Engineer: A methionine on one of the target's helices lies against both helices of our starting binder. The target is a DUF4440 domain-containing protein from Sphingobacteriales, possibly just one domain of it, and the binder is a 63-residue minibinder.

Target sequence: MKKLLILLFVAFSFTEARSAQFTSGDEDQLSSLIDSFSVAIVKKDKAWMLSHLSDACKMYEPTGNTLNRAGIIMTFTEGVYNISKSDAVNRTFKIDGADADASADFNVEGIGKVNGGEMDITGSYRFNLKFKKSDIGWQISEIVINQS

Starting binder: NNPADFFFRINEYYLEIAEEEIRRFERRRDEDDDDEEEDKEYEDMLEFREELRRRERRFRRRQ

Folding the sequences together gives this model.
Amino acid sequence: MKKLLILLFVAFSFTEARSAQFTSGDEDQLSSLIDSFSVAIVKKDKAWMLSHLSDACKMYEPTGNTLNRAGIIMTFTEGVYNISKSDAVNRTFKIDGADADASADFNVEGIGKVNGGEMDITGSYRFNLKFKKSDIGWQISEIVINQS
Amino acid sequence: NNPADFFFRINEYYLEIAEEEIRRFERRRDEDDDDEEEDKEYEDMLEFREELRRRERRFRRRQ
Repeated sequence: MKKLLILLFVAFSFTEARSAQFTSGDEDQLSSLIDSFSVAIVKKDKAWMLSHLSDACKMYEPTGNTLNRAGIIMTFTEGVYNISKSDAVNRTFKIDGADADASADFNVEGIGKVNGGEMDITGSYRFNLKFKKSDIGWQISEIVINQS
Repeated sequence: NNPADFFFRINEYYLEIAEEEIRRFERRRDEDDDDEEEDKEYEDMLEFREELRRRERRFRRRQ
């Protein structure tokens, strides 16, 4: 009984160590991606978005509108969302190999363009993000914007 | 100060801006035919415009 439990514990410990190692390194990378995404939104950094949004990336607005990668870039860089401050907090991560999910509250200051004017969009928005890891690193593959 | 209202009102604006972006891409392609990244962005913008047009057609049918 004890010798069998020790063998199972060692096997489980080895498996947990491998999982923790992958999770720790990948979580830091995903956390850095969220930080730089928040910065890119404020800077309207098209080059960053071309590098870090996957080819098939989709974004869903609270109304159910779907934007593809070009639509996302247009929205953040051409002044449809004109965000002047952004801070991502309350982050959670779930990593499964080369796929990952994250959730964060984005506290933003900004204005949005509408037909006939502008609207204050300052507030907190819950982003649910999906990521895929490729040969060049982690990329965002899905963005779901929810109202807090 | 209603963010939900913004997301409803923005729908009409998306099509206008997408059309302008497409015109910009088309002018650039006339000047530079050999840019794979720009060709992909252009194709993606055309797909986005078609999705916006489909949404508009569905909305009109409900009226």

Analyst: That is the target's Met74. Every structure and outcome here is computed, judged at the predicted interface rather than measured. Each round is compared with the parent sequence, the best design up to that point.

Engineer: We begin with Phe6Lys, Phe7Asp and Glu21Ala in the binder's first helix. What do the old residues touch?

Analyst: On the target, Phe6 rests against Tyr81, Gly112, Val114, Met119 and Ile121, Phe7 against Glu61, Pro62, Tyr81 and Tyr125, and Glu21 against Met74 and the like-charged Glu78. The variant scores below the parent. The pose shifts, Lys6 only grazes target Asn115, Ala21 skims Met74, and Asp7 has no lasting partner. Putting charges on largely nonpolar surface probably outweighs any relief from repulsion.

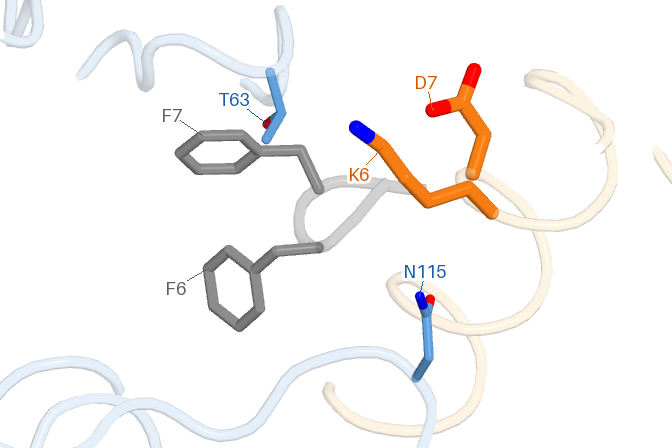
Phe6Lys and Phe7Asp near target Thr63 and Asn115, with the old binder laid onto the new pose, old side chains gray, new ones orange and target residues blue. The close-ups each come from a single predicted structure, whose polar contacts are dashed; the text follows the consensus of the predictions, so the two can differ.

Engineer: What about Tyr13Arg, Asp44Ser and Met45His?

Analyst: Tyr13 lies on the target's Val80, Lys113 and Val114. In the second helix, Asp44 makes a backbone hydrogen bond with target Asn68, and Met45 touches Ala70 and Met74. Predicted affinity increases, and this becomes the parent sequence. Arg13 makes only light contacts and His45 keeps methionine's partners, while Ser44 adds hydrogen bonds to Asn68 and the Ala70 backbone. A small hydroxyl may suit the start of that target helix, though no replacement is isolated.

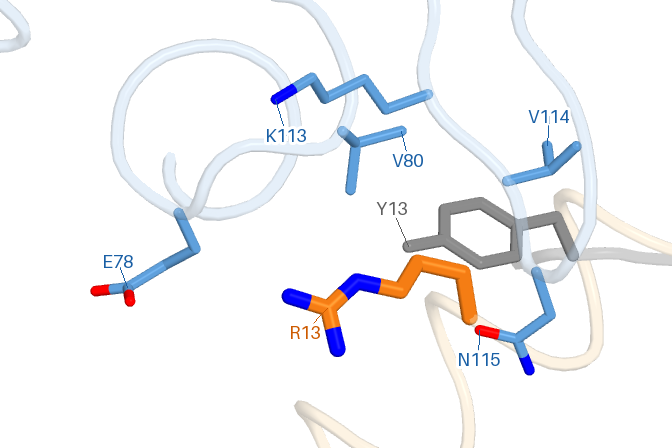
Tyr13Arg beside target Glu78, Val80, Lys113, Val114 and Asn115.

Engineer: And Phe6Leu, Phe7Thr and Glu41Gln?

Analyst: Phe6 now covers the target's Gly112, Val114 and Met119, Phe7 meets Thr63, and Glu41 brushes Lys46 and Leu50. This scores far below the parent, with no reliable placement of the binder. Smaller side chains may cover too little of the surface the rings occupied.

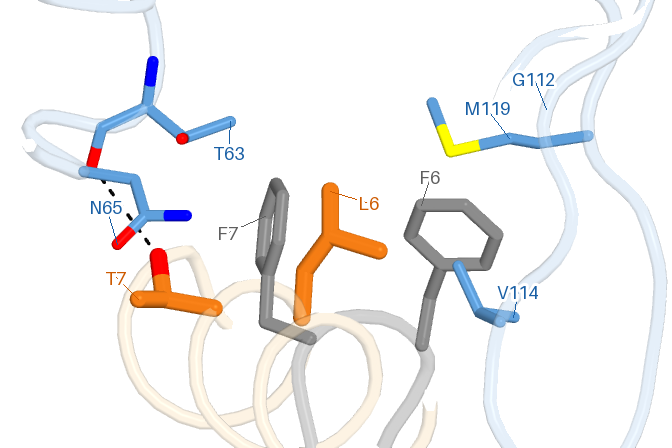
Phe6Leu and Phe7Thr with target Thr63, Asn65, Gly112, Val114 and Met119.

Engineer: How do Tyr14Phe and Asp39Glu fare?

Analyst: Tyr14 sits among the target's Leu67, Met74, Thr75 and Val80, hydrogen-bonding to Thr75, while Asp39 has no persistent contact. Predicted affinity is much higher, and both replacements carry forward. Phe14 stays on Met74, Thr75 and Val80, and Glu39 remains unengaged. That points toward position 14, without proving it. Burying a hydroxyl means stripping away its water, which the hydrogen bond may not have repaid.

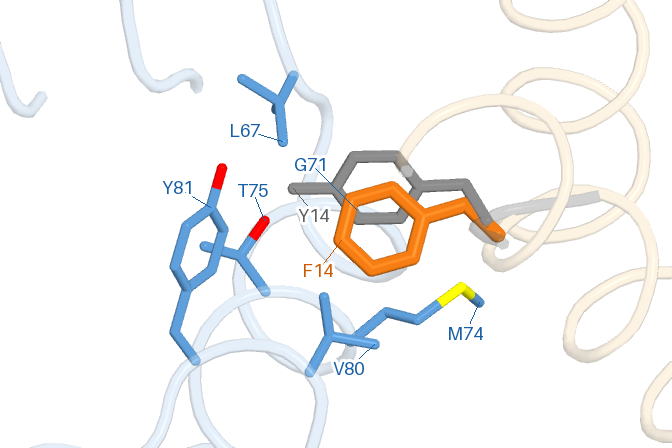
Tyr14Phe among target Leu67, Gly71, Met74, Thr75, Val80 and Tyr81.

Engineer: Then Phe14Trp with Arg55Tyr?

Analyst: Phe14 occupies that same patch, and Arg55, in the second helix, lies along target Asn65 and hydrogen-bonds to the Thr66 backbone. The pair is computed to be strongly unfavorable, and the pose becomes uncertain. Tryptophan could be too bulky, or tyrosine could miss arginine's backbone bond.

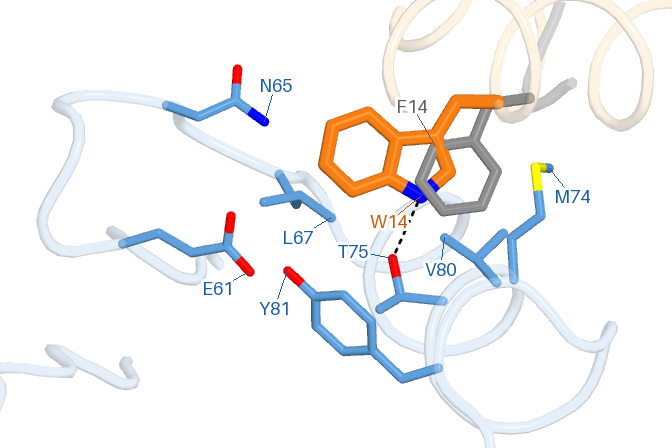
Phe14Trp with target Glu61, Asn65, Leu67, Met74, Thr75, Val80 and Tyr81.

Engineer: What happens with Arg9Leu, Ile10Val and Lys40Leu?

Analyst: Arg9 touches target Val114, Ile10 touches Val80 and Val114, and Lys40 forms a salt bridge with Asp55. The variant scores above the parent and takes its place. Leu9 meets Val114 and Gly116, Val10 keeps Val80, and Leu40 gives up the salt bridge. Binder Phe6 also regains target Tyr81, and Arg13 settles on Val114. Better nonpolar fit around this loop plausibly helps, but the credit belongs to the set.

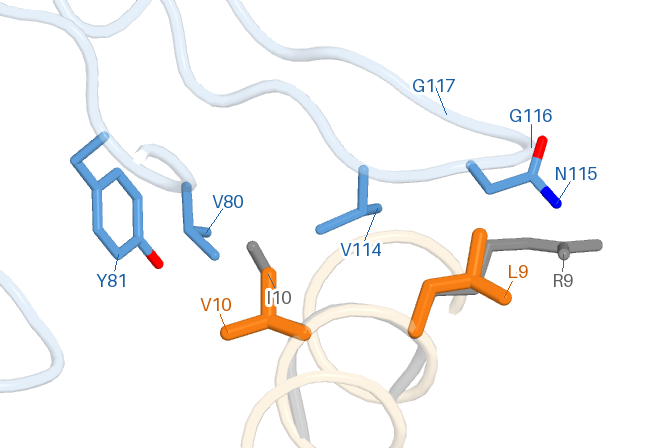
Arg9Leu and Ile10Val near target Val80, Tyr81, Val114, Asn115, Gly116 and Gly117.

Engineer: And Ala4Leu with Arg57Glu?

Analyst: Neither old residue, one near each end of the binder, has a consistent target partner. Predicted affinity decreases sharply, and no dependable pose emerges. The contacts do not explain this.

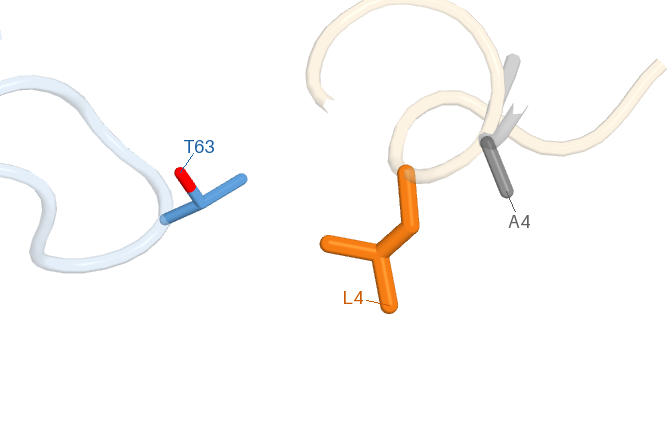
Ala4Leu near target Thr63.

Engineer: What of Phe6Tyr and Arg55Thr?

Analyst: Phe6 now nestles against the target's Tyr81, Gly112, Val114, Gly117, Glu118 and Met119, and Arg55 holds Asn65 and Thr66. The result scores far below the parent, without a trustworthy pose. A hydroxyl may fit poorly in that enclosure, and threonine is probably too short to reach the Thr66 backbone.

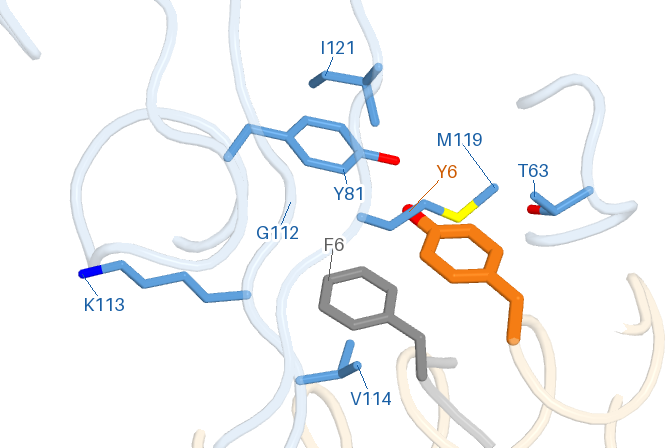
Phe6Tyr with target Thr63, Tyr81, Gly112, Lys113, Val114, Met119 and Ile121.

Engineer: How about Val10Ser, Glu41Gln and Arg55Leu?

Analyst: Val10 rests on target Val80, Glu41 grazes Leu50, and Arg55 bonds to Thr66. Predicted affinity is much lower, and the binder's position is unresolved. Serine offers less nonpolar surface and leucine's side chain cannot hydrogen-bond, so either could contribute.

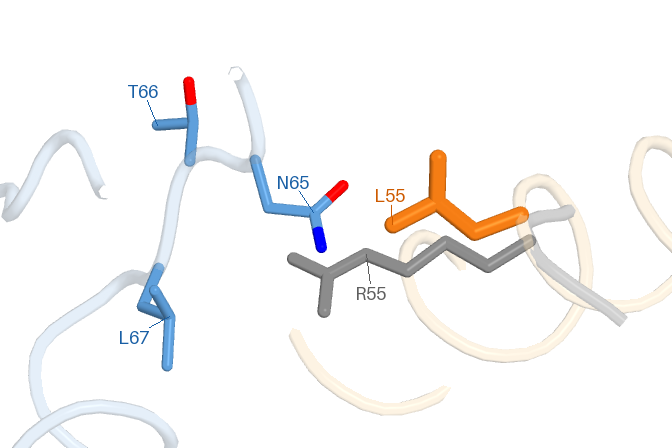
Arg55Leu near target Asn65, Thr66 and Leu67, with the variant laid onto the earlier design's pose.

Engineer: Consider Phe7Gln, Glu41Arg and Arg58Ala.

Analyst: Phe7 leans on the target's Thr63 and Met119, while Glu41 skims Leu50 and Arg58 skims Asn65. This scores about level with the parent, which stays. Gln7 lightly touches Thr63 and Asn65, Arg41 lies against Leu50, and Ala58 is free. Position 7 apparently can do without a ring, unless the other replacements compensate.

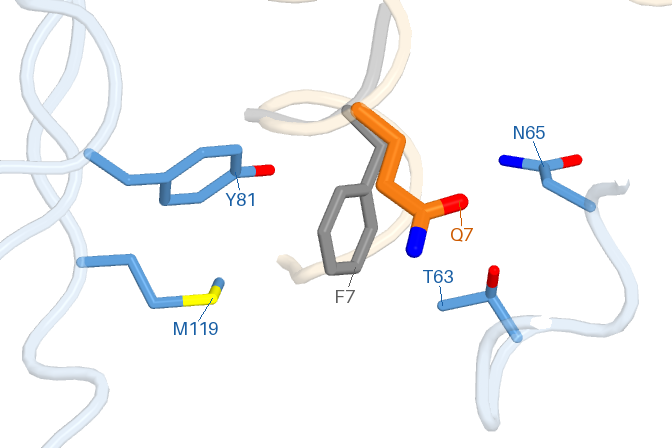
Phe7Gln near target Thr63, Asn65, Tyr81 and Met119.

Engineer: And Phe7Gln alongside Ala18Val and Arg54Val?

Analyst: Phe7 has the same partners, Ala18 only just reaches target Met74, and Arg54 has no steady contact. Predicted affinity is essentially unchanged, so none is kept. Gln7 touches Thr63 and hydrogen-bonds to Tyr81, Val18 rests on Met74, and Val54 stays unengaged. The new contacts may merely offset the lost ring.

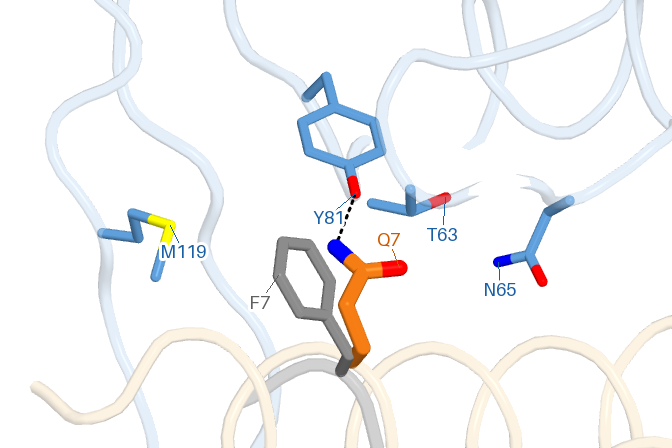
Phe7Gln with target Thr63, Asn65, Tyr81 and Met119.

Engineer: What do Phe14Met and Glu47Ala do?

Analyst: Phe14 covers the target's Met74, Thr75 and Val80, and Glu47 brushes Asn68. They are computed to be strongly unfavorable. Both new residues keep those partners, though binder Phe6 loses target Tyr81. A flexible chain may fill the space at 14 less well than a rigid ring, but the contacts explain little of so large a drop.

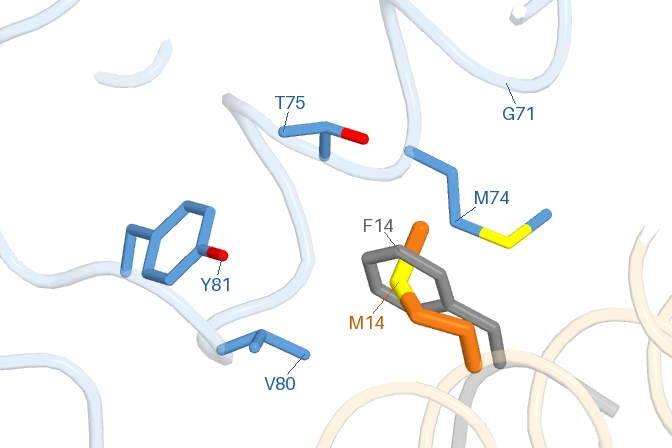
Phe14Met among target Gly71, Met74, Thr75, Val80 and Tyr81.

Engineer: What about Phe14Tyr, Ile17Trp and His45Phe?

Analyst: Next to Phe14's patch, Ile17 touches the target's Met74 and Glu78, and His45 touches Ala70. The variant scores far below the parent. Tyr14 bonds to Thr75 but leaves Met74, Trp17 spreads onto Gly79 and Val80, and Phe45 adds Met74. The hydroxyl may again be costly, or the larger rings may crowd each other.

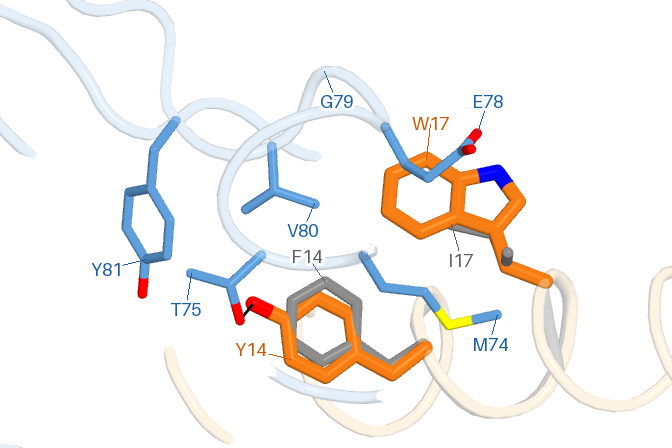
Phe14Tyr and Ile17Trp with target Met74, Thr75, Glu78, Gly79, Val80 and Tyr81.

Engineer: Then Phe7Ala, Ala18Leu and Glu47Gln?

Analyst: Phe7 sits on the target's Thr63 and Met119, Ala18 grazes Met74, and Glu47 grazes Asn68. Predicted affinity decreases steeply, leaving no credible pose. Alanine may lack the reach that glutamine retains at 7, or leucine may be too large at 18.

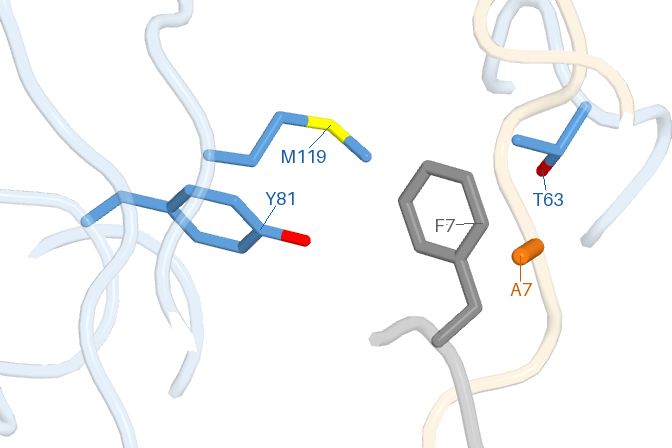
Phe7Ala near target Thr63, Tyr81 and Met119, with the variant laid onto the earlier design's pose.

Engineer: And just Phe7Gln with Ala18Val?

Analyst: Again the old contacts are Phe7 on the target's Thr63 and Met119, and Ala18 lightly on Met74. The pair scores on a par with the parent and is not adopted. Val18 meets Met74, while Gln7 only brushes Thr63. The Tyr81 hydrogen bond does not recur, so it seems dispensable, and leaving out Arg54Val makes little difference.

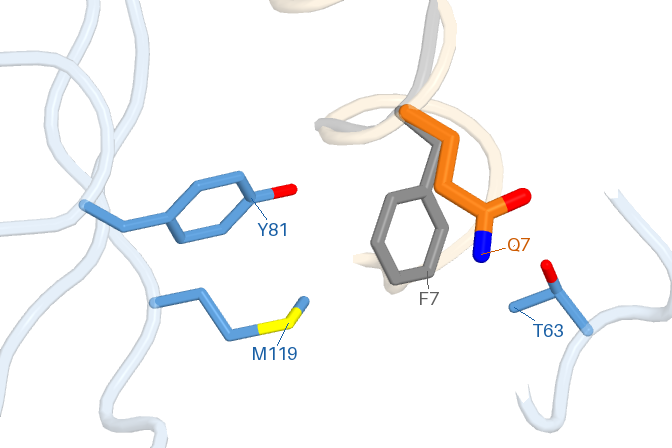
Phe7Gln beside target Thr63, Tyr81 and Met119.

Engineer: How do Phe6Tyr, Leu9Phe and Ser44Lys turn out?

Analyst: Phe6 lies between the target's Tyr81 and the stretch from Gly112 to Met119, Leu9 touches Val114 and Gly116, and Ser44 bonds to Asn68 and Ala70. Predicted affinity is far lower, with no settled pose. Added bulk may crowd the loop, and lysine is unlikely to reproduce serine's short-range bonds.

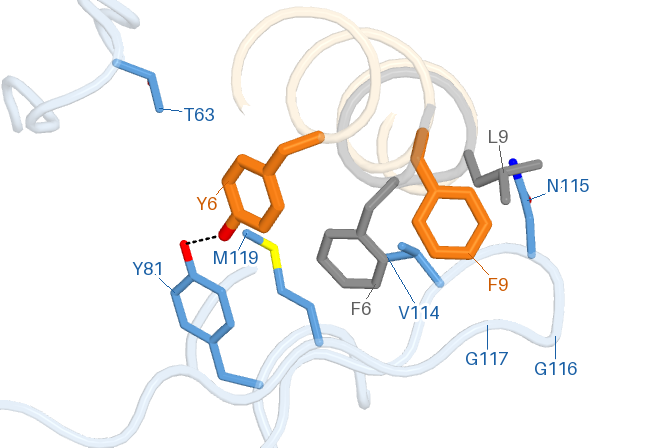
Phe6Tyr and Leu9Phe near target Thr63, Tyr81, Val114, Asn115, Gly116, Gly117 and Met119.

Engineer: What about Phe6Asn, Phe14Val and Arg55Tyr?

Analyst: The two rings occupy the patches around target Val114 and Met74, and Arg55 bonds to Thr66. The combination is computed to be highly unfavorable, and the binder cannot be placed with confidence. It probably sheds too much nonpolar surface along with the backbone bond, though the costs cannot be separated.

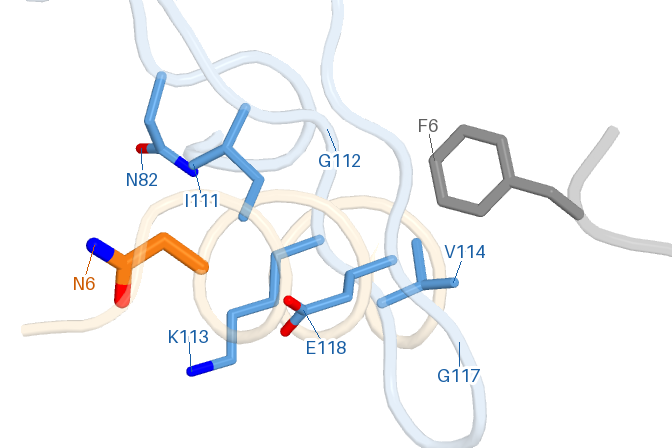
Phe6Asn near target Asn82, Ile111, Gly112, Lys113, Val114, Gly117 and Glu118, with the variant laid onto the earlier design's pose.

Engineer: And Phe14Tyr, Ile17Phe and Glu47Arg?

Analyst: Phe14 touches the target's Met74, Thr75 and Val80, Ile17 touches Met74 and Glu78, and Glu47 skims Asn68. This scores far below the parent. In a different pose, Tyr14 bonds to Glu61 and Thr75, Phe17 lies on Ala70, Gly71 and Met74, and Arg47 has no lasting partner. The hydroxyl or the bulk at 17 may push the binder into a poorer fit, despite the added bonds.

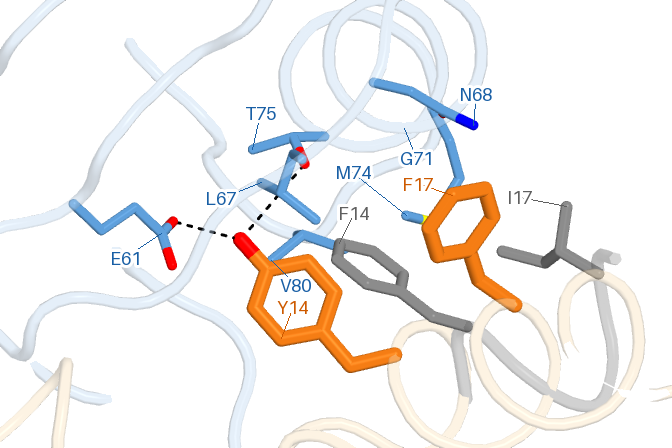
Phe14Tyr and Ile17Phe with target Glu61, Leu67, Asn68, Gly71, Met74, Thr75 and Val80.

Engineer: Which design comes out best overall?

Analyst: The one from round six, carrying Arg9Leu, Ile10Val, Tyr13Arg, Tyr14Phe, Asp39Glu, Lys40Leu, Asp44Ser and Met45His. It scores far above the start, and its predicted interface is confident.

Final binder: NNPADFFFLVNERFLEIAEEEIRRFERRRDEDDDDEEEELEYESHLEFREELRRRERRFRRRQ

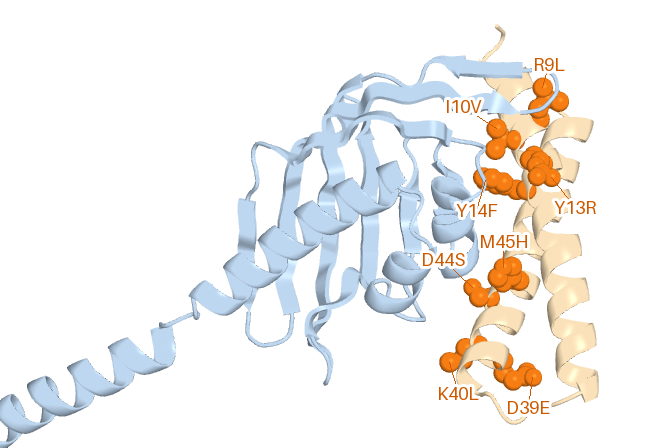
The whole final complex, with the target pale blue, the binder pale orange and side chains that differ from the start as orange spheres.

Engineer: So what does this target want from a binder?

Analyst: The predictions favor plain phenylalanine rings at binder position 6, against the target's Tyr81, Val114 and Met119, and at 14, against Met74, Thr75 and Val80. Aliphatic Leu9, Val10 and Ile17 surround them, and Phe48, never varied, covers target Leu67, Gly71 and Met74. The favored polar contacts come from a small Ser44 at target Asn68 and Ala70, and a long Arg55 reaching the Thr66 backbone. Position 7 accepts phenylalanine or glutamine, whereas variants with shorter side chains there score lower.

Since replacements always come in groups, the cautions are inferences. The predictions disfavor changing Phe6, Phe14 or Arg55, even by adding a hydroxyl to a ring, and they disfavor large aromatics at 17. Here, close nonpolar fit appears to matter more than simply adding hydrogen bonds or keeping a salt bridge.